# Side-chain changes in a minibinder against a Chloroflexota tetratricopeptide repeat protein

Target sequence: MTISDDGQSEANKSDIDFPPKTSDDFFRRGLKNAQLGILDKAVSDFEEAAWLDPENHEIQFNLGTAYLSMGDFEQAISNFSKAIKLKPDVADIYGNRAVAHAAIGQDIESEKDFDEAVRLGAPPDGLGVSNRLCEG

Starting binder: EEEERYRRLSRRERIRAAVILRFLYVIINFLANGDPRQLRAFLRIMIRAFRISREDVEDVRRFYREYRERREDPEFFDRVEEFLDELERLLEER

Predicted starting complex, target first:
């Protein structure tokens, strides 16, 4: 990679309509595309983000979730496994991998991942949103 | 014998219900503004992958019901019920 990032020669990027350039730029566009349901573009963006920043577990997690939402369960497992290798104490990653394992009939692996998610603090009902504090 | 049937959700069956509910949660949050046709296509994938039955939908509803009162997001709850209704509708079409 020829890094010419003295920053000066390319600093005036506001004069040019540039697409995403950093890993974070691609990642944020991927999240937006996913929320719009444009999963093929979300995956493309997340893959570019992961290529630019391969040590980021959050990118691998969201890429796996995009594949899960598309029904590509084996690819989802692969990406969740990479995310776990990078950061093994995030409950939601195990929770989503449990879903992917169950979807392809790997019930033992699914139960192990679900149990690990609960051990790490996930609610046993599977609803991450329901974990917000109740004011009641 | 019928009272014993109400308590028949084994640990494995409860995990299955929770996993199905987790998948719905993922879809609801990840595809927040998705096309309704894409949603239906996804629910068909879910039915096939999990071999979802009408009993599964009923089990998920029973399991989910005990958490209704602790929810701070009634819109999310309405979305879950919409998805469960659509699952039932798709199962009737098969």

All structures and outcomes described here were computed, and none was measured in a laboratory.

## 1. Phe23Tyr, Tyr25Val, Ala49Phe, Tyr67Arg

When the binder underwent Phe23Tyr, Tyr25Val, Ala49Phe and Tyr67Arg, its complex was predicted to form far less readily. No reliable placement emerged. Binder Phe23 had lain against target Leu68, Phe73 and Val99, with Ala49 also beside Phe73, so an added hydroxyl and a new ring may have crowded this nonpolar patch.

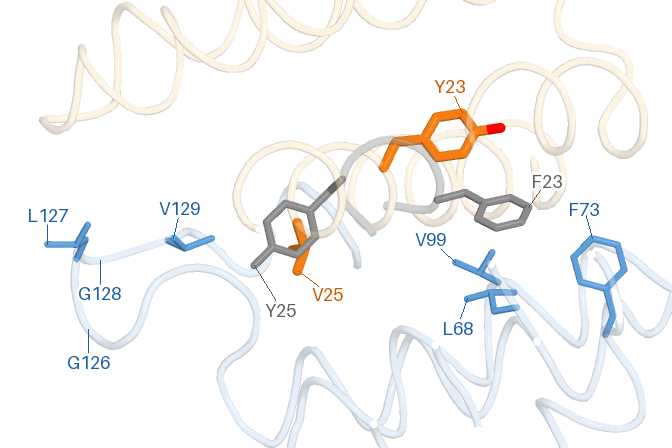
Phe23Tyr and Tyr25Val (old side chains gray, new orange) near target Leu68, Phe73, Val99 and Leu127 (blue). Here and below, any dashes link polar atoms that lie close in one sampled model; some don't hold up in repeat predictions, and the text doesn't count them.

## 2. Arg11Asn, Ala18Glu, Phe30Leu, Phe50Leu

Binding with Arg11Asn, Ala18Glu, Phe30Leu and Phe50Leu was predicted to worsen sharply, and the binder's position became uncertain. The substitutions shrank two aromatic contact residues, removed the arginine paired with target Glu111 and Asp115, and introduced a charge where alanine had met target Phe114. Any of these could have contributed.

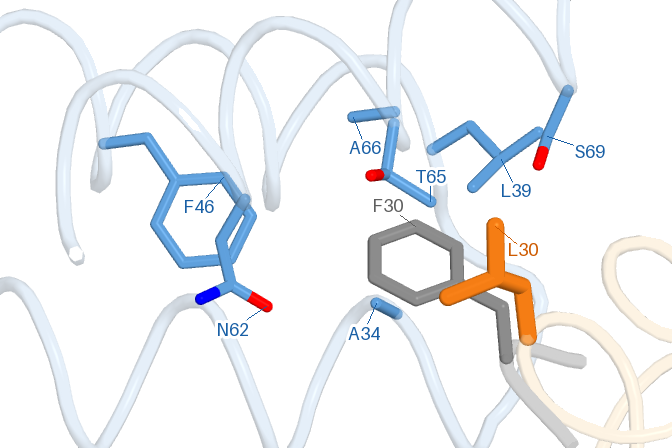
Phe30Leu, overlaid on the earlier pose, near target Ala34, Leu39, Thr65 and Ala66.

## 3. Leu21Pro, Phe23Pro, Ala49Ser, Phe76Val

The Leu21Pro, Phe23Pro, Ala49Ser and Phe76Val variant showed much poorer predicted binding, with no dependable arrangement. Proline cannot donate a backbone hydrogen bond, so two of them probably disrupted the binder's first helix. Binder Leu21 and Phe76 had also both covered target Leu127.

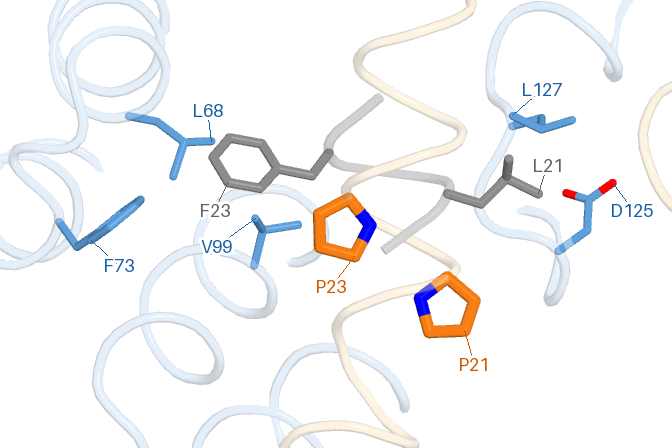
Leu21Pro and Phe23Pro, overlaid on the earlier pose, near target Leu68, Phe73, Val99 and Leu127.

## 4. Leu31Ala, Gly34Ala, Ile45Val

Together, Leu31Ala, Gly34Ala and Ile45Val improved predicted binding. In the binder's loop, Ala34 formed a backbone hydrogen bond with target Gln35, and nearby Phe30 reached target Asn62. The smaller residues at 31 and 45 gave up close contact with target Leu39 and Phe73, respectively. Less bulk and a stiffer loop may have seated the binder better. This variant became the current lead.

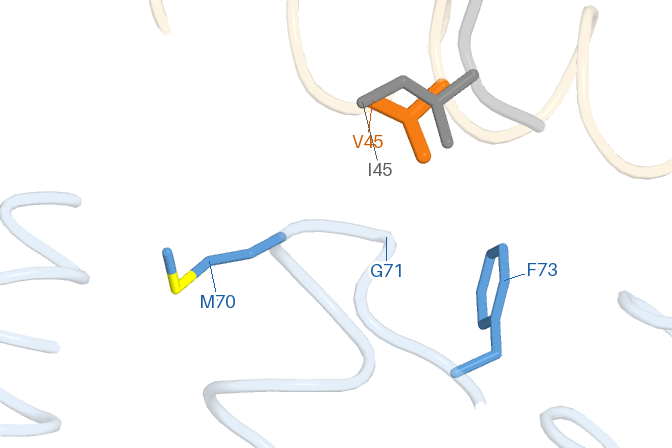
Ile45Val beside target Met70, Gly71 and Phe73.

## 5. Arg22Met, Asn33Asp, Tyr67Asn, Arg71Ser

When the current lead received Arg22Met, Asn33Asp, Tyr67Asn and Arg71Ser, the complex was expected to form far less readily. Its geometry was unresolved. Binder Arg22 had formed a salt bridge with target Asp92 and a hydrogen bond with Asn96, while binder Tyr67 and Arg71 had engaged target Asp125. Weakening both sites together may have been too costly.

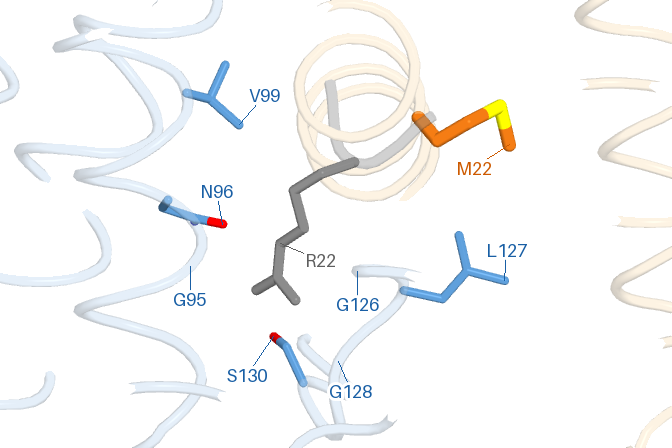
Arg22Met, overlaid on the earlier pose, near target Gly95, Asn96 and Val99.

## 6. Arg22Glu, Phe50Glu, Arg71Met

With Arg22Glu, Phe50Glu and Arg71Met, modelled binding deteriorated greatly, leaving no credible docking. Glutamate at 22 would likely repel target Asp92, and at 50 it replaced a ring resting on target Ala102 and Ala103, which offer a charge no partner. Methionine could not preserve the salt bridge to target Asp125.

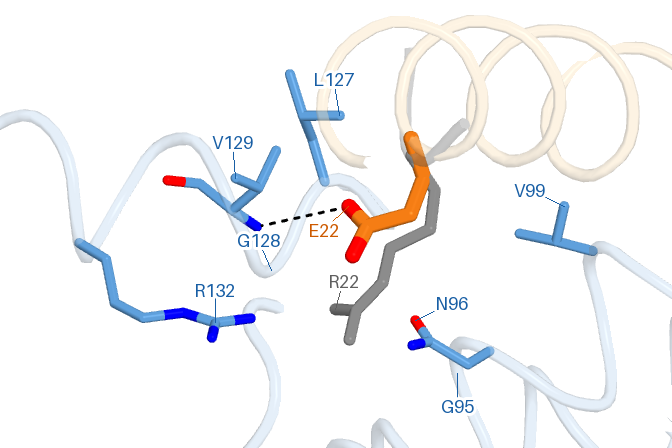
Arg22Glu near target Gly95, Asn96 and Val99.

## 7. Arg22Ile, Tyr25Ser, Ala31Ser

The Arg22Ile, Tyr25Ser and Ala31Ser variant showed roughly unchanged predicted binding and was not retained. Binder Ile22 lost arginine's polar bonds but kept target Gly95 and Val99 and reached Phe114 and Leu127. Binder Ser25 only grazed Leu127, while Ser31 hydrogen-bonded to the backbone of target Ala34. The gains apparently offset the losses, so the Asp92 salt bridge was dispensable in this combination.

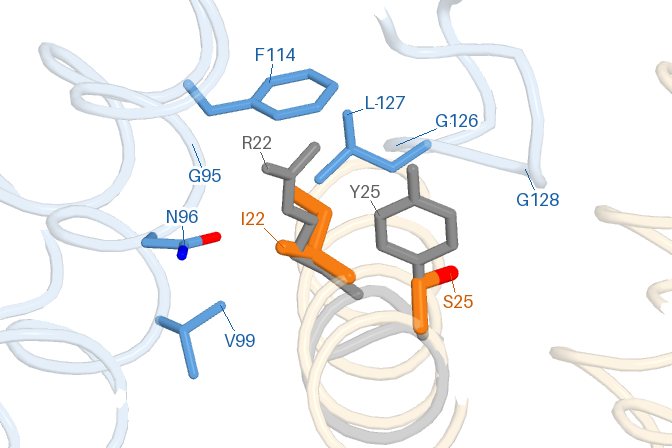
Arg22Ile and Tyr25Ser near target Gly95, Val99, Phe114 and Leu127.

## 8. Phe30Leu, Phe42Leu, Phe50Gly, Phe76Tyr

Combining Phe30Leu, Phe42Leu, Phe50Gly and Phe76Tyr greatly weakened predicted binding. Binder Leu30 retained target Ala34 and Thr65 but lost Phe46, Asn62 and Ala66. Binder Leu42 and Gly50 scarcely reached the target. A new hydrogen bond from binder Tyr76 to target Asn131 apparently could not repay the lost nonpolar contact.

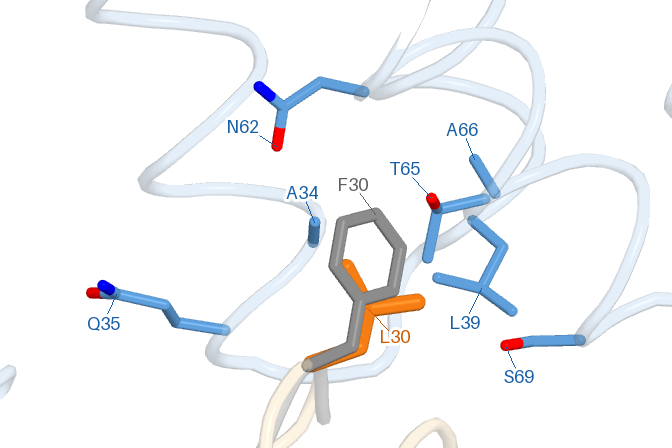
Phe30Leu near target Ala34, Asn62, Thr65 and Ala66.

## 9. Ala18Gln, Leu21Asp, Phe30Trp, Phe63Tyr

Once the binder carried Ala18Gln, Leu21Asp, Phe30Trp and Phe63Tyr, the complex was predicted to form much less readily. The chains found no convincing fit. Tryptophan may have been too large for the site of binder Phe30, while glutamine and aspartate brought polar groups toward hydrophobic target Phe114 and Leu127.

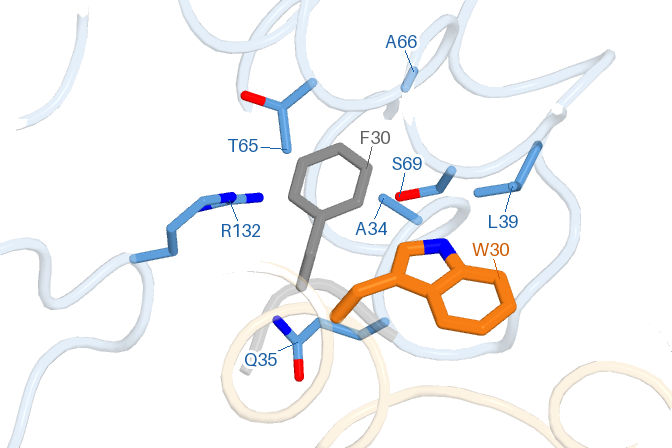
Phe30Trp, overlaid on the earlier pose, near target Ala34, Leu39, Thr65 and Ala66.

## 10. Tyr25Trp, Asn29Asp, Asn33Ser, Ala49Ile

Binding with Tyr25Trp, Asn29Asp, Asn33Ser and Ala49Ile was computed to fall steeply. Binder Trp25 spread along target Val129 to Asn131, Asp29 paired with target Arg132, and Ile49 reached target Ala103. However, binder residues 29, 30, 33 and 34 lost their hydrogen bonds to target Gln35, as did binder Gln38 to target Gly37. Releasing this region probably outweighed the new contacts.

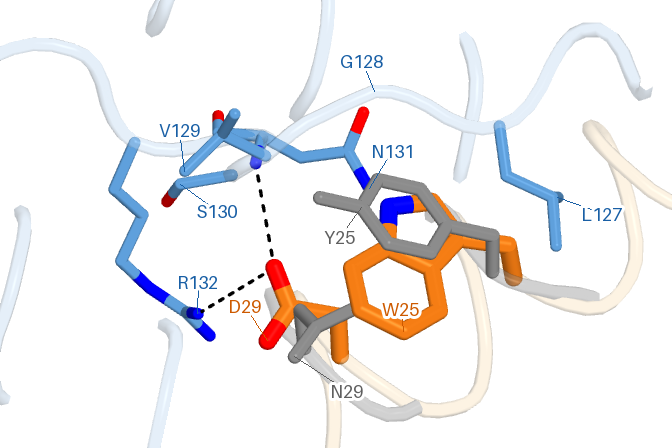
Tyr25Trp and Asn29Asp near target Leu127, Asn131 and Arg132.

## 11. Arg22Leu, Phe23Leu, Ala31Phe

The Arg22Leu, Phe23Leu and Ala31Phe variant showed far poorer modelled binding. Binder Leu22 lost the polar bonds without gaining isoleucine's wider reach, and Leu23 kept target Val99 but released Leu68 and Phe73. Binder Phe31 met target Gly37, Leu39 and Ser69, yet its bulk may have shifted neighboring Phe30, which lost target Asn62.

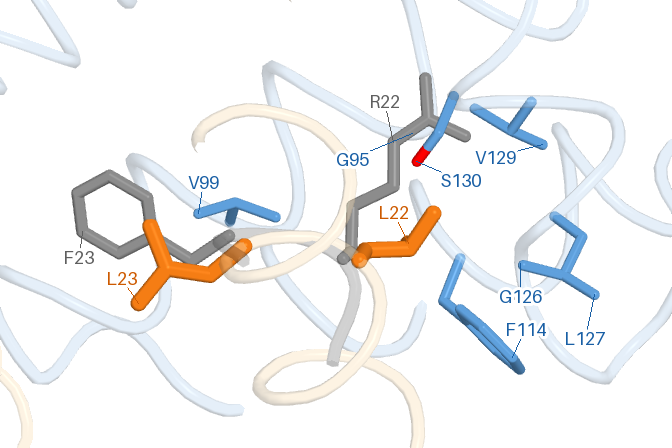
Arg22Leu and Phe23Leu near target Gly95 and Val99.

## 12. Arg11Met, Ala32Thr, Phe50Val, Arg70Leu

As a group, Arg11Met, Ala32Thr, Phe50Val and Arg70Leu markedly worsened predicted binding. Binder Met11 lost the salt bridges to target Glu111 and Asp115, Val50 no longer reached target Ala102, and Phe30 lost target Asn62. These losses seemingly exceeded the benefit of a backbone hydrogen bond between binder Thr32 and target Gln35. Position 70 had no persistent contact before or after.

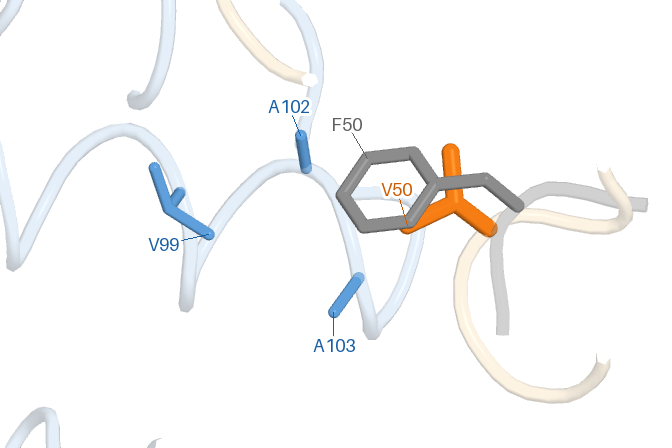
Phe50Val beside target Val99, Ala102 and Ala103.

## 13. Ile15Val, Ala49Leu, Tyr67Met

When the binder underwent Ile15Val, Ala49Leu and Tyr67Met, its complex was expected to form far less readily. Binder Val15 still met target Glu111, Leu49 still met target Phe73, and Met67 kept target Asp125 while losing Pro124. Such small contact changes did not explain the large decline.

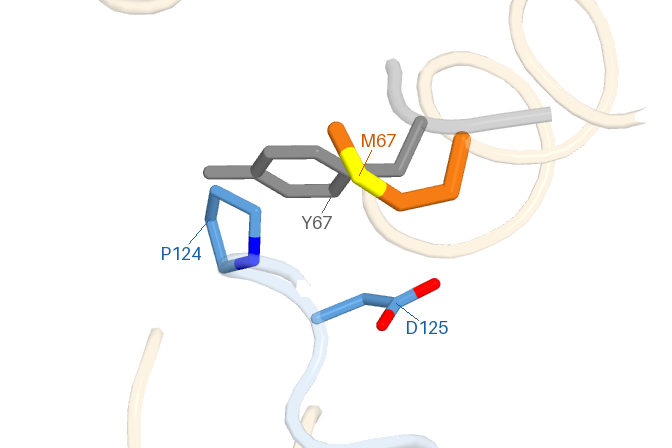
Tyr67Met beside target Pro124 and Asp125.

## 14. Val19Thr, Val26Arg, Phe42Asp

Predicted binding with Val19Thr, Val26Arg and Phe42Asp worsened severely, and no trustworthy complex was obtained. Binder Val19 had faced target Val99 and Ala102, Val26 target Leu68, and Phe42 target Leu39. Burying polar or charged groups against these surfaces would likely cost water interactions without replacing them.

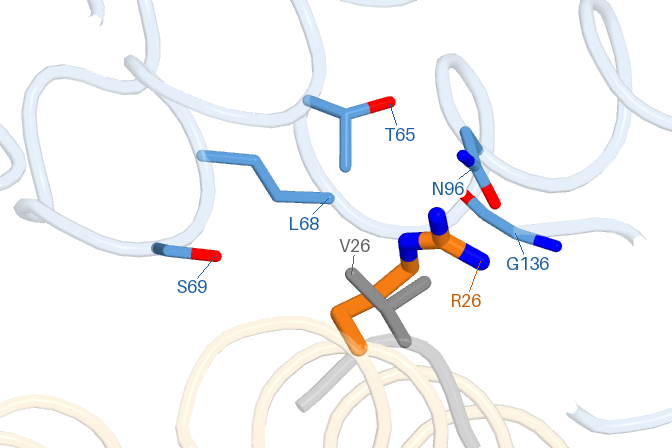
Val26Arg near target Thr65, Leu68 and Ser69.

## 15. Ile15Arg, Ala32Pro, Asn33Asp, Phe42Met

The Ile15Arg, Ala32Pro, Asn33Asp and Phe42Met variant showed better predicted binding and became the current lead. Binder Arg15 added a salt bridge to its contact with target Glu111. In the loop, Pro32 settled against target Gln35 and Asp33 gained a further hydrogen bond to it, although binder Phe30 lost its own. Binder Met42 preserved contact with target Leu39, and Val45 engaged target Met70. Charge pairing and a firmer loop plausibly helped, but neither was isolated. Asn33Asp had also appeared in variant 5, suggesting that its companions caused that decline.

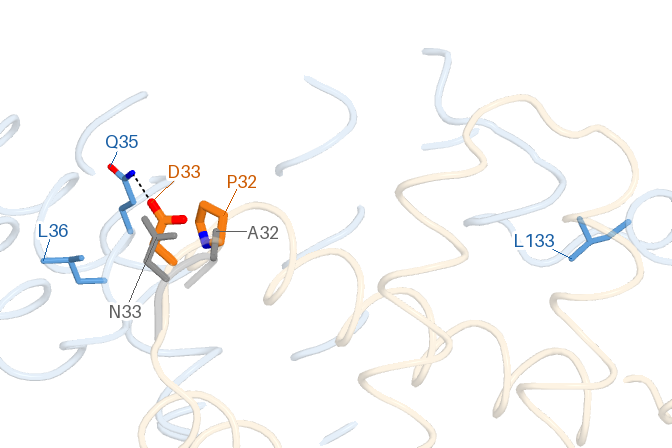
Ala32Pro and Asn33Asp beside target Gln35 and Leu36.

## 16. Val19Leu, Tyr25Glu, Arg51Asn

Introducing Val19Leu, Tyr25Glu and Arg51Asn left predicted binding about the same, so the current lead stood. Binder Leu19 exchanged target Ala102 for Ala98 and Val99 while keeping Phe114. Binder Glu25 only brushed target Leu127, and position 51 remained without a stable partner. Added contacts from binder Val45, Ala49 and Phe50 may have balanced the loss of the tyrosine ring.

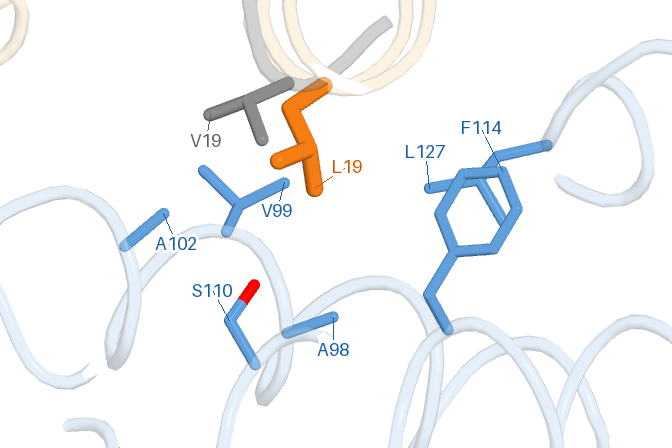
Val19Leu near target Ala98, Val99, Ala102 and Phe114.

## The resulting design and the target's preferences

The best design was variant 15, which carried Ile15Arg, Leu31Ala, Ala32Pro, Asn33Asp, Gly34Ala, Phe42Met and Ile45Val. Its interface was modelled with confidence, and its predicted binding far exceeded that of the starting binder.

Final binder: EEEERYRRLSRRERRRAAVILRFLYVIINFAPDADPRQLRAMLRVMIRAFRISREDVEDVRRFYREYRERREDPEFFDRVEEFLDELERLLEER

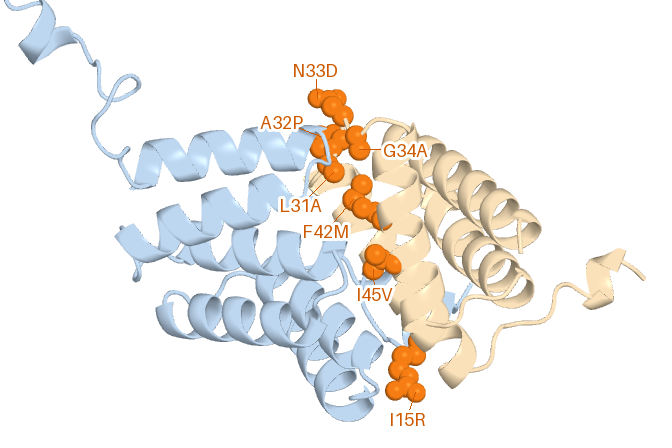
The final complex, with the target pale blue, the binder pale orange and side chains differing from the start as orange spheres.

Because substitutions always came in groups, preferences at individual positions remained inferences. The predictions favored a hydrophobic core of binder phenylalanines: Phe23 against target Leu68, Phe73 and Val99, Phe30 against Ala34, Leu39, Asn62, Thr65 and Ala66, and Phe50 against Ala102 and Ala103. Every variant replacing any of these fared far worse, as did those changing binder Ala49 or Tyr67. Nonpolar residues suited binder positions 19, 26, 42 and 45.

Around this core, the predictions favored binder Arg15 opposite target Glu111, a small residue at 31, and a Pro32-Asp33-Ala34 loop holding target Gln35. Binder position 22 suited arginine paired with target Asp92, though isoleucine with broader nonpolar contact was tolerated in one combination. Position 25 accepted serine or glutamate. The changes to avoid, on these predictions, were prolines within the first helix, charges against the target's hydrophobic surfaces, and new contacts gained at the expense of the hydrogen bonds to target Gln35.